# A nanobody against a halobacterial output domain

The starting design is a nanobody that lies along a strand and a neighbouring loop of its target, a halobacterial output domain-containing protein from Halobaculum. None of these binders has been made or tested, so all structures and outcomes are computed predictions.

Target sequence: MSPNTIHRIVSAVADKKGVPPEQLDPRLGEVVDPDSLTTVFKNTSGYVTFDYDGYTVTVGDDGTVDVERYR

Starting design: EVQLVESGGGLVQPGGSLTLSCAASGFTVSDYNNAWYRQAPGKKRELVAGIIGPSLLAYADSVKGRFTISRDNAKNSVYLQMNSLRAEDTAVYYCAAHSFSGTLQDEDADYWGQGTLVTVSS

Co-folded model of the target and the binder:
């Protein structure tokens, strides 16, 4: 997973909330360990998912980010 | 004494469901990253699902939308709910615990269970 994946997550959630990325609260690093996001798929093909500020975030090993309202 | 014990394996028809359980003793599951791996005959052991830290879930693409990993801290147990099972899901499933160093590579696991066999056949 690329180092730019963290930026993509923050941007996608900020877009859903309608705020600039710097105004997100909580910060992404308070919810997930960013190093874990970048290292989990060294040898496997897969995806990660977690809850962030009322949204479910799904991140593929190609850096694709999907953000949906938590249901 | 540290121990991981898998249960819940068995024979099931395609499209069926199973719930695997992994009971831990000698340590607290939430102090580790937790994972399920599987190994089919003649294949390398592969990651199926994992829990990293408190809430980050990881899944192999091959089980997308069909398997769900969970943890019950009160029972000190990890579960794998397997739905819409297919013949290619036939394997021995292993529960593992990894230190918080952040990687879910099978060579990095601190503890392993003995495995439970899942056979998906009509």

Residues are numbered sequentially along each chain, without an antibody numbering scheme, and mutations are always in the binder.

In the binder's CDR2, L57 and Y59 form backbone hydrogen bonds with target T49 and Y47, respectively. Binder L56 nestles against target L37, V48 and F50, while I52 meets target V40 and A58 meets target F41. From the framework, K64 rests on target Y47, and binder D61 hydrogen-bonds to target S45 while lying near the target's own D61. In CDR3, Q105 hydrogen-bonds to target N43.

Each variant is built from and compared with the working design, the best so far, which is initially this nanobody.

## The CDR2 strand and its surroundings

Problem: Does I52V/T103S/D106P damage the interface?

Solution: No, binding likely holds. The shorter V52 only grazes target S36 and V40, whereas isoleucine packs against that valine. In CDR3, S103 picks up a faint contact with target T39, and position 106 stays free of the target. These small changes bring no net gain and are not kept.

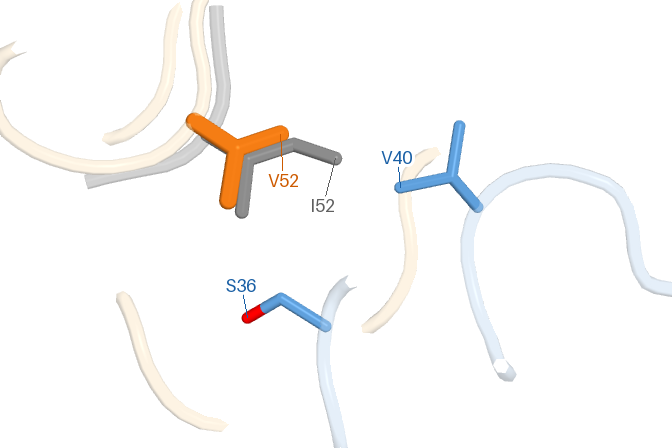
I52V beside target S36 and V40, with the old side chain gray, the new one orange and target residues blue. Only one of the repeated predictions is pictured each time, with dashes for its possible hydrogen bonds; the text goes by what most predictions agree on, which may be fewer bonds.

Problem: Does L57K make the binder stickier?

Solution: No, it is predicted to be about equally sticky. Lysine gives up leucine's packing on target T49 but retains the backbone hydrogen bond, which suggests that the main chain matters most here. L57 stays.

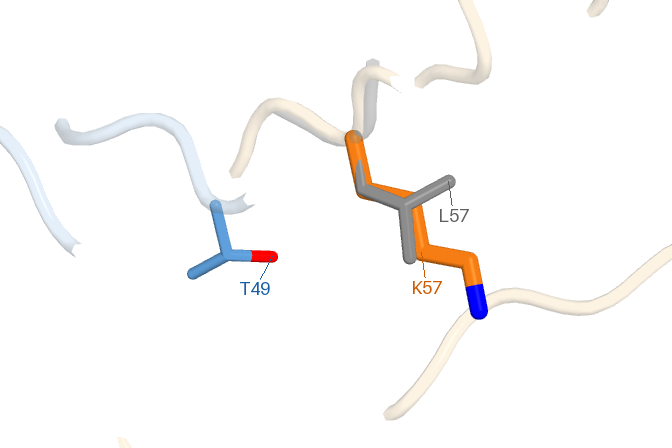
L57K beside target T49.

## CDR3 and the target loop around N43

Problem: Does V29A/I52V/Q105D/D110L show enhanced affinity over the working design?

Solution: No, computed affinity is comparable, and the variant is set aside. Aspartate can accept hydrogen bonds as glutamine does, and D105 preserves the bond to target N43, though not the packing. V52 again loosens the contact with target V40. Binder positions 29, in CDR1, and 110, in CDR3, have no lasting target contact before or after.

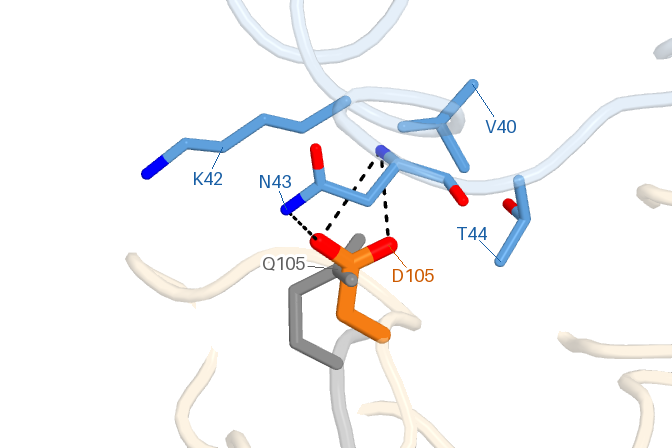
Q105D with target V40, K42, N43 and T44.

Problem: In which direction does H98F/F100L/G102S/Q105D shift affinity?

Solution: In neither; affinity is likely unchanged. D105 holds onto target N43 and adds a salt bridge to target K42. Meanwhile, S102 loses glycine's light touch on target S36 and T39, and binder positions 98 and 100 remain unengaged. An exposed salt bridge may gain little over contact with water, although this variant does not isolate it. The working design stands.

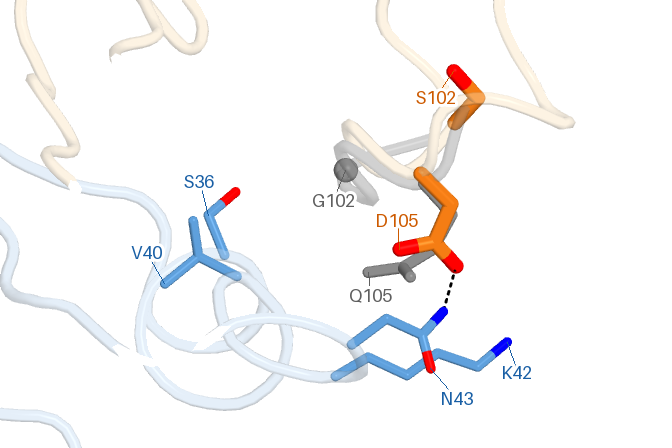
Q105D and G102S with target S36, V40, K42 and N43.

Problem: Does F100R/Q105D/D106P strengthen the binder's hold?

Solution: Yes, it is predicted to strengthen binding, and all three mutations are carried forward. D105 maintains the hydrogen bond and packing with target N43, P106 now brushes target T44, and R100, like the phenylalanine it replaces, finds no steady partner. Elsewhere, binder Y59 gains packing on target T49, while binder D61 loses its backbone bond to target S45.

Proline may stiffen CDR3 in a useful shape. However, Q105D and D106P have each appeared in neutral variants, and no single mutation can take the credit.

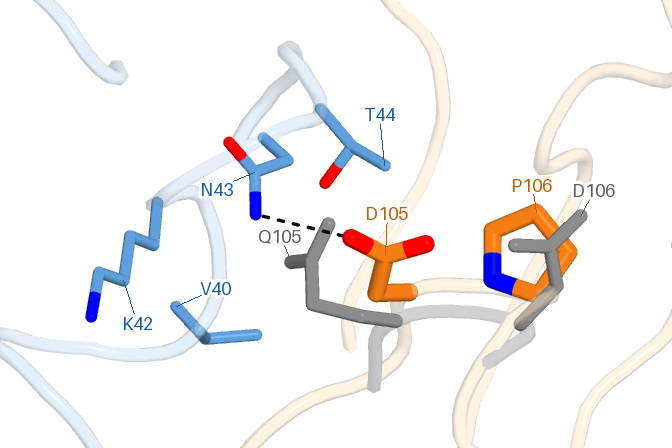
Q105D and D106P with target V40, K42, N43 and T44.

## CDR2 and the target's hydrophobic patch

Problem: Does A58W harm the interface?

Solution: Yes, binding likely suffers. Alanine sits against target F41, whereas tryptophan loses that contact and spreads over target V40, T44, G46 and V48. Even with binder D61 bonding to target S45 again, the wider contact does not pay. The space beside the paired strands probably suits a small side chain, and A58 stays.

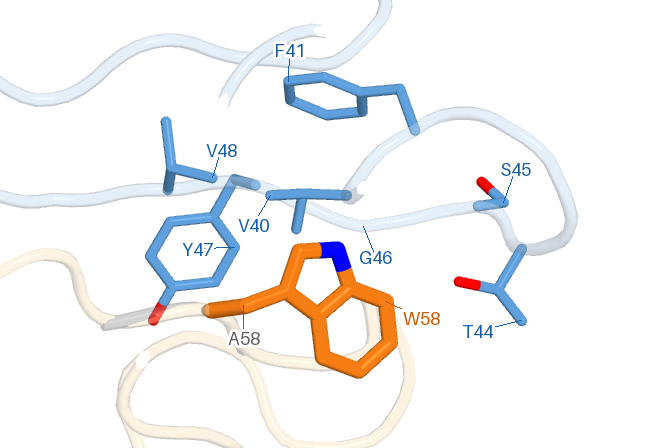
A58W with target V40, F41 and T44 through V48.

Problem: Is the binder stickier with L57S/Y59S/T103L/D105H?

Solution: No, it is predicted to be far less sticky, and the variant is dropped. It cannot be placed reliably on the target, so its contacts are unknown. The serines remove side chains that cover target Y47 and T49, a plausible cost, but the CDR3 mutations near target T39 and N43 could also contribute.

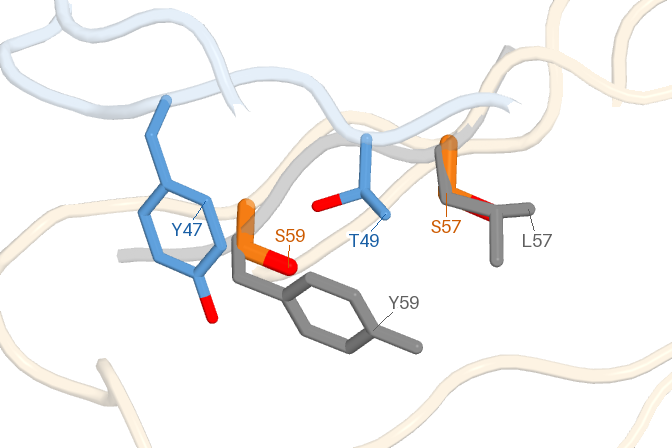
Y59S and L57S with target Y47 and T49.

Problem: Does L56W/L57Y/L104E enhance affinity over the working design?

Solution: No, modelled affinity is diminished. W56 keeps leucine's hydrophobic partners and reaches target V31, hydrogen-bonding to its backbone. Yet Y57 retains only its backbone bond to target T49, and binder A58, Y59 and D105 lose, respectively, packing on target F41, packing on T49 and a hydrogen bond to N43. E104 still lies on target V40, putting a charge beside a nonpolar group. Added bulk or that mismatch may be responsible, and nothing is kept.

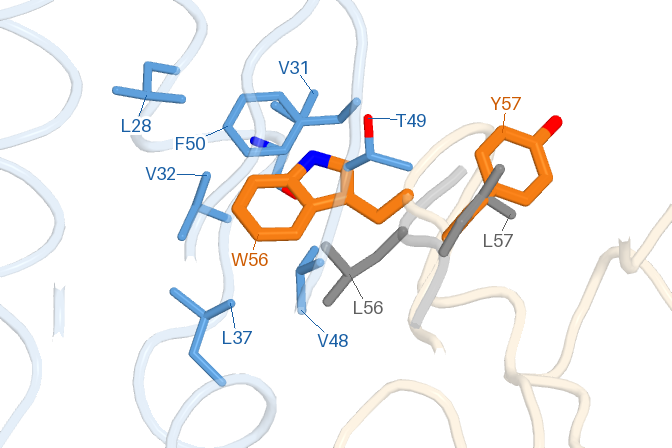
L56W and L57Y with target residues including V31, L37, V48, T49 and F50.

## CDR3 at the end of the target helix

Problem: Which way does T103S move affinity?

Solution: Upward; affinity likely rises, and S103 joins the working design. Threonine only skims target T39, while serine lightly touches target V40 and K42 as well. Its neighbour L104 gains a backbone hydrogen bond with target V40. Removing threonine's methyl group probably lets the loop settle closer. The same mutation was part of a neutral variant earlier, so its benefit may depend on the surrounding sequence.

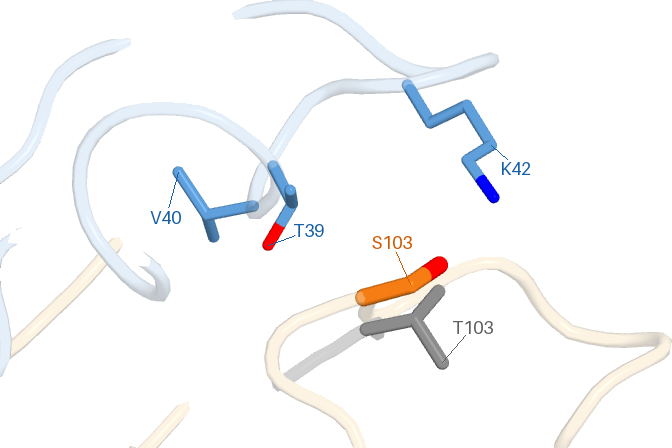
T103S with target T39, V40 and K42.

Problem: Does L57I/G102D/S103T tighten the binder's grip?

Solution: No, binding is expected to weaken, so the working design stands. I57 reproduces leucine's contacts. D102 gains a backbone hydrogen bond to target T39 but brings negative charge near target D33 and D35. T103 packs against target T39 and K42, while L104 loses its bond to target V40 and framework L47 leaves target F41. Charge repulsion and the returning methyl group are both plausible causes.

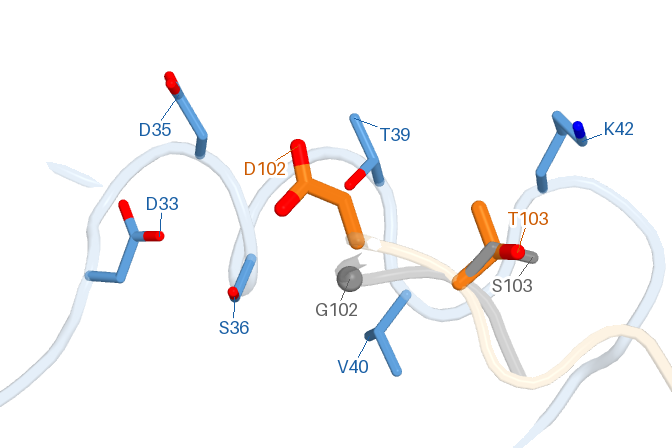
G102D and S103T with target D33, D35, S36, T39, V40 and K42.

## The paired strands and the CDR3 contacts

Problem: Is Y59V damaging to the interface?

Solution: Yes, binding likely suffers greatly, and Y59 stays. Valine keeps the backbone bond and packing with target Y47, so the local contacts do not explain the size of the drop. Farther away, L104 loses its bond to target V40, and D105 loses part of its hold on target N43. The broad tyrosine ring may help set the angle of the whole binder.

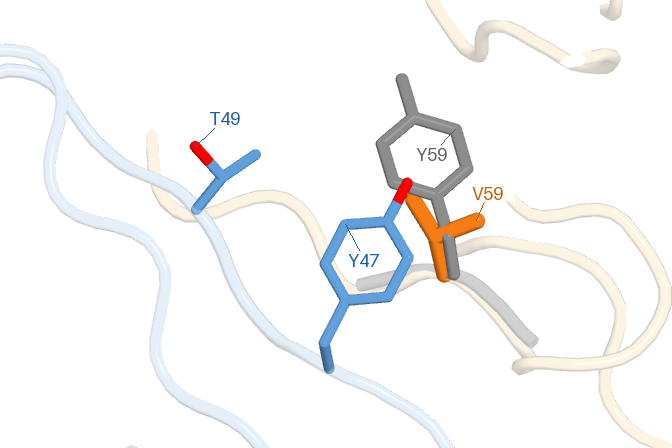
Y59V beside target Y47 and T49.

Problem: Does I52L/L57Y/Y59H/D105E give a stickier binder?

Solution: No, it is computed to be less sticky and is not kept. L52 adds packing on target S36, H59 keeps tyrosine's contacts with target Y47, and the longer E105 reaches target K42 while still bonding to N43. Against that, Y57 stops packing on target T49, binder L47 leaves target T44, and L104's bond to target V40 disappears. The losses may outweigh the gains, though no one mutation can be blamed.

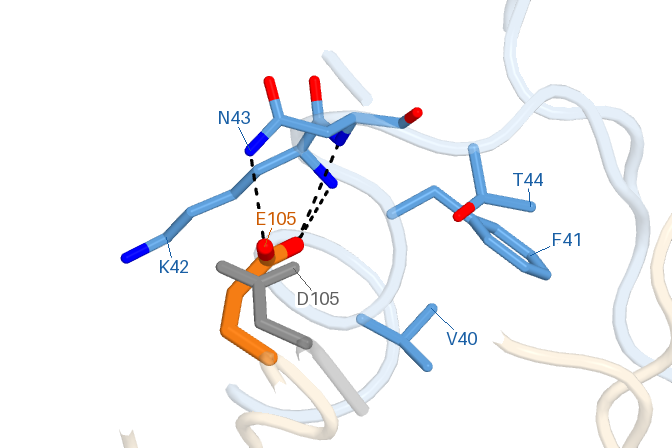
D105E with target V40 through T44.

Problem: Does L56R/L57I/G102D/L104F show higher affinity than the working design?

Solution: No, predicted affinity is greatly diminished, and no dependable binding arrangement emerges. Arginine puts a charge where leucine meets the nonpolar target L37, V48 and F50, which is probably costly. G102D and L104F also enlarge residues lying next to target V40. The causes cannot be separated, and the variant is discarded.

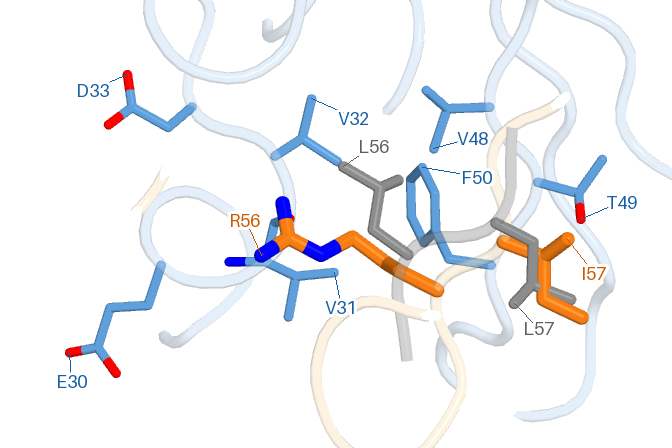
L56R and L57I with target E30 through D33 and V48 through F50.

## The rim near target S36 and T39

Problem: In which direction does V29A/I52V/H98L/S101G shift affinity?

Solution: Upward; affinity likely rises, and all four mutations enter the working design. G101 makes a glancing contact with target T39 that serine lacks. V52 eases off target V40 and grazes S36, while A29 and L98 remain without steady partners. Binder L56 gains packing on target S36, and binder D61 loses it on target G46.

These modest changes do not clearly explain the gain. Glycine may let CDR3 bend more comfortably, but its effect is not isolated.

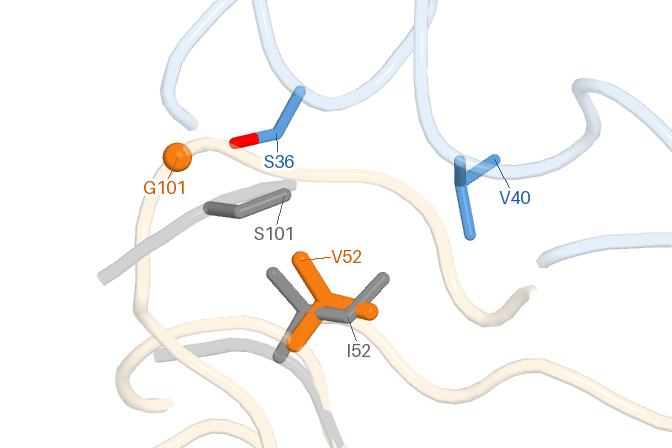
I52V and S101G with target S36 and V40.

Problem: Does G102S strengthen the hold on the target?

Solution: No, modelled binding stays roughly where it was. Serine loses glycine's faint contact with target T39, which apparently contributes little. A small neutral residue seems acceptable here, but the working design keeps G102.

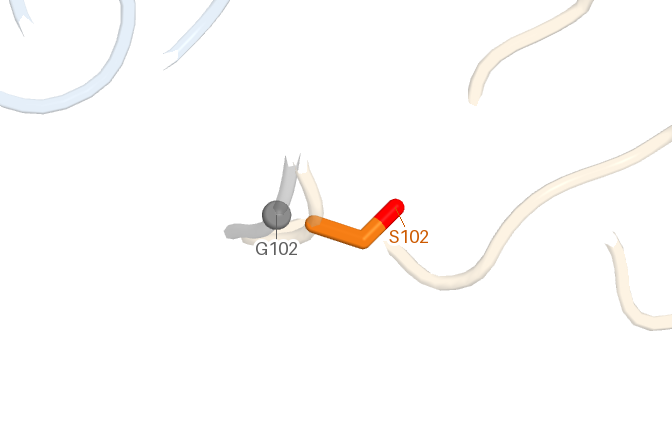
G102S, with no target residue near enough to draw.

## Side chains along the target strand

Problem: Does L57W/S103R/L104F damage the interface?

Solution: Yes, binding likely suffers badly, and the variant is left behind. W57 keeps its contacts with target T49 and extends to F50, but R103 brings positive charge close to target K42. F104 rests on target V40 without the backbone bond, and binder L47 and A58 both lose target F41. Repulsion and crowding in CDR3 may unseat the binder.

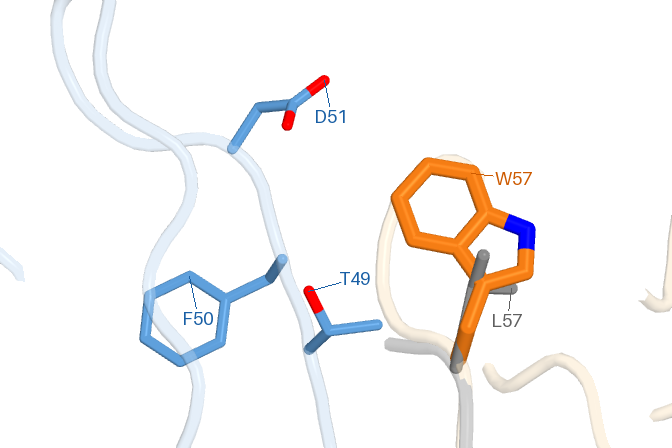
L57W with target T49, F50 and D51.

Problem: Does L57N/A58M/Y59K/D105N make the binder stickier?

Solution: No, it is predicted to be much less sticky, and none of these mutations is kept. The strand's backbone bonds survive, but N57 and K59 no longer pack on target T49. M58 spreads from target F41 across nearby residues, and binder S55 gains a bond to target V31. In CDR3, N105 loses hydrogen bonding to target N43, as does L104 to target V40. The result fits the earlier costs of enlarging A58 and replacing Y59.

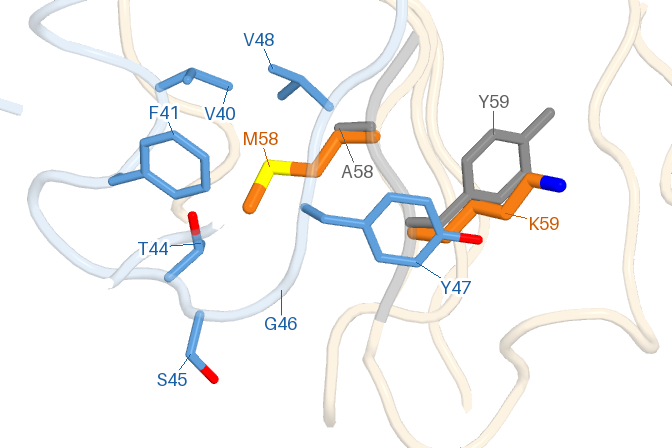
A58M and Y59K with target V40, F41 and T44 through V48.

## The whole interface

The best design overall carries V29A/I52V/H98L/F100R/S101G/T103S/Q105D/D106P. It is predicted to bind far better than the starting design, and its interface is modelled with confidence.

Final design: EVQLVESGGGLVQPGGSLTLSCAASGFTASDYNNAWYRQAPGKKRELVAGIVGPSLLAYADSVKGRFTISRDNAKNSVYLQMNSLRAEDTAVYYCAALSRGGSLDPEDADYWGQGTLVTVSS

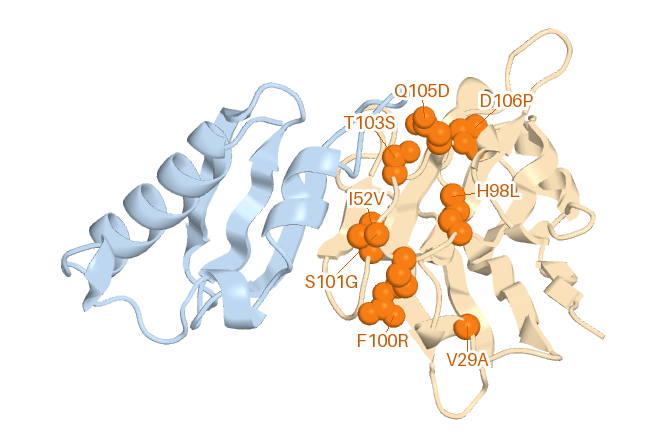
The final complex, with the target pale blue, the binder pale orange and side chains that differ from the start as orange spheres.

The predictions favor a CDR2 that pairs its backbone with target Y47 and T49 and keeps its original central side chains: hydrophobic L56 against target L37, V48 and F50, small A58 against target F41, and aromatic Y59 on target Y47. Binder position 57 seems to work mainly through its backbone and tolerates lysine. Framework L47 supports this core at target F41 and T44, and K64 does so at target Y47.

In CDR3, they favor small, uncharged residues at positions 101 to 103, with the clearest evidence for S103. These accompany a leucine at 104 whose backbone bonds to target V40 and an aspartate at 105 that hydrogen-bonds to target N43.

The predictions argue most directly against a bulky residue at binder position 58 and against losing the tyrosine at 59. Combined mutations also caution against charge or extra bulk at 56 and 104, an acid at 102 near target D33 and D35, and a base at 103 near target K42. A larger side chain that reaches more of this target tends to fare worse when the existing fit at target V40, F41 and N43 is disturbed.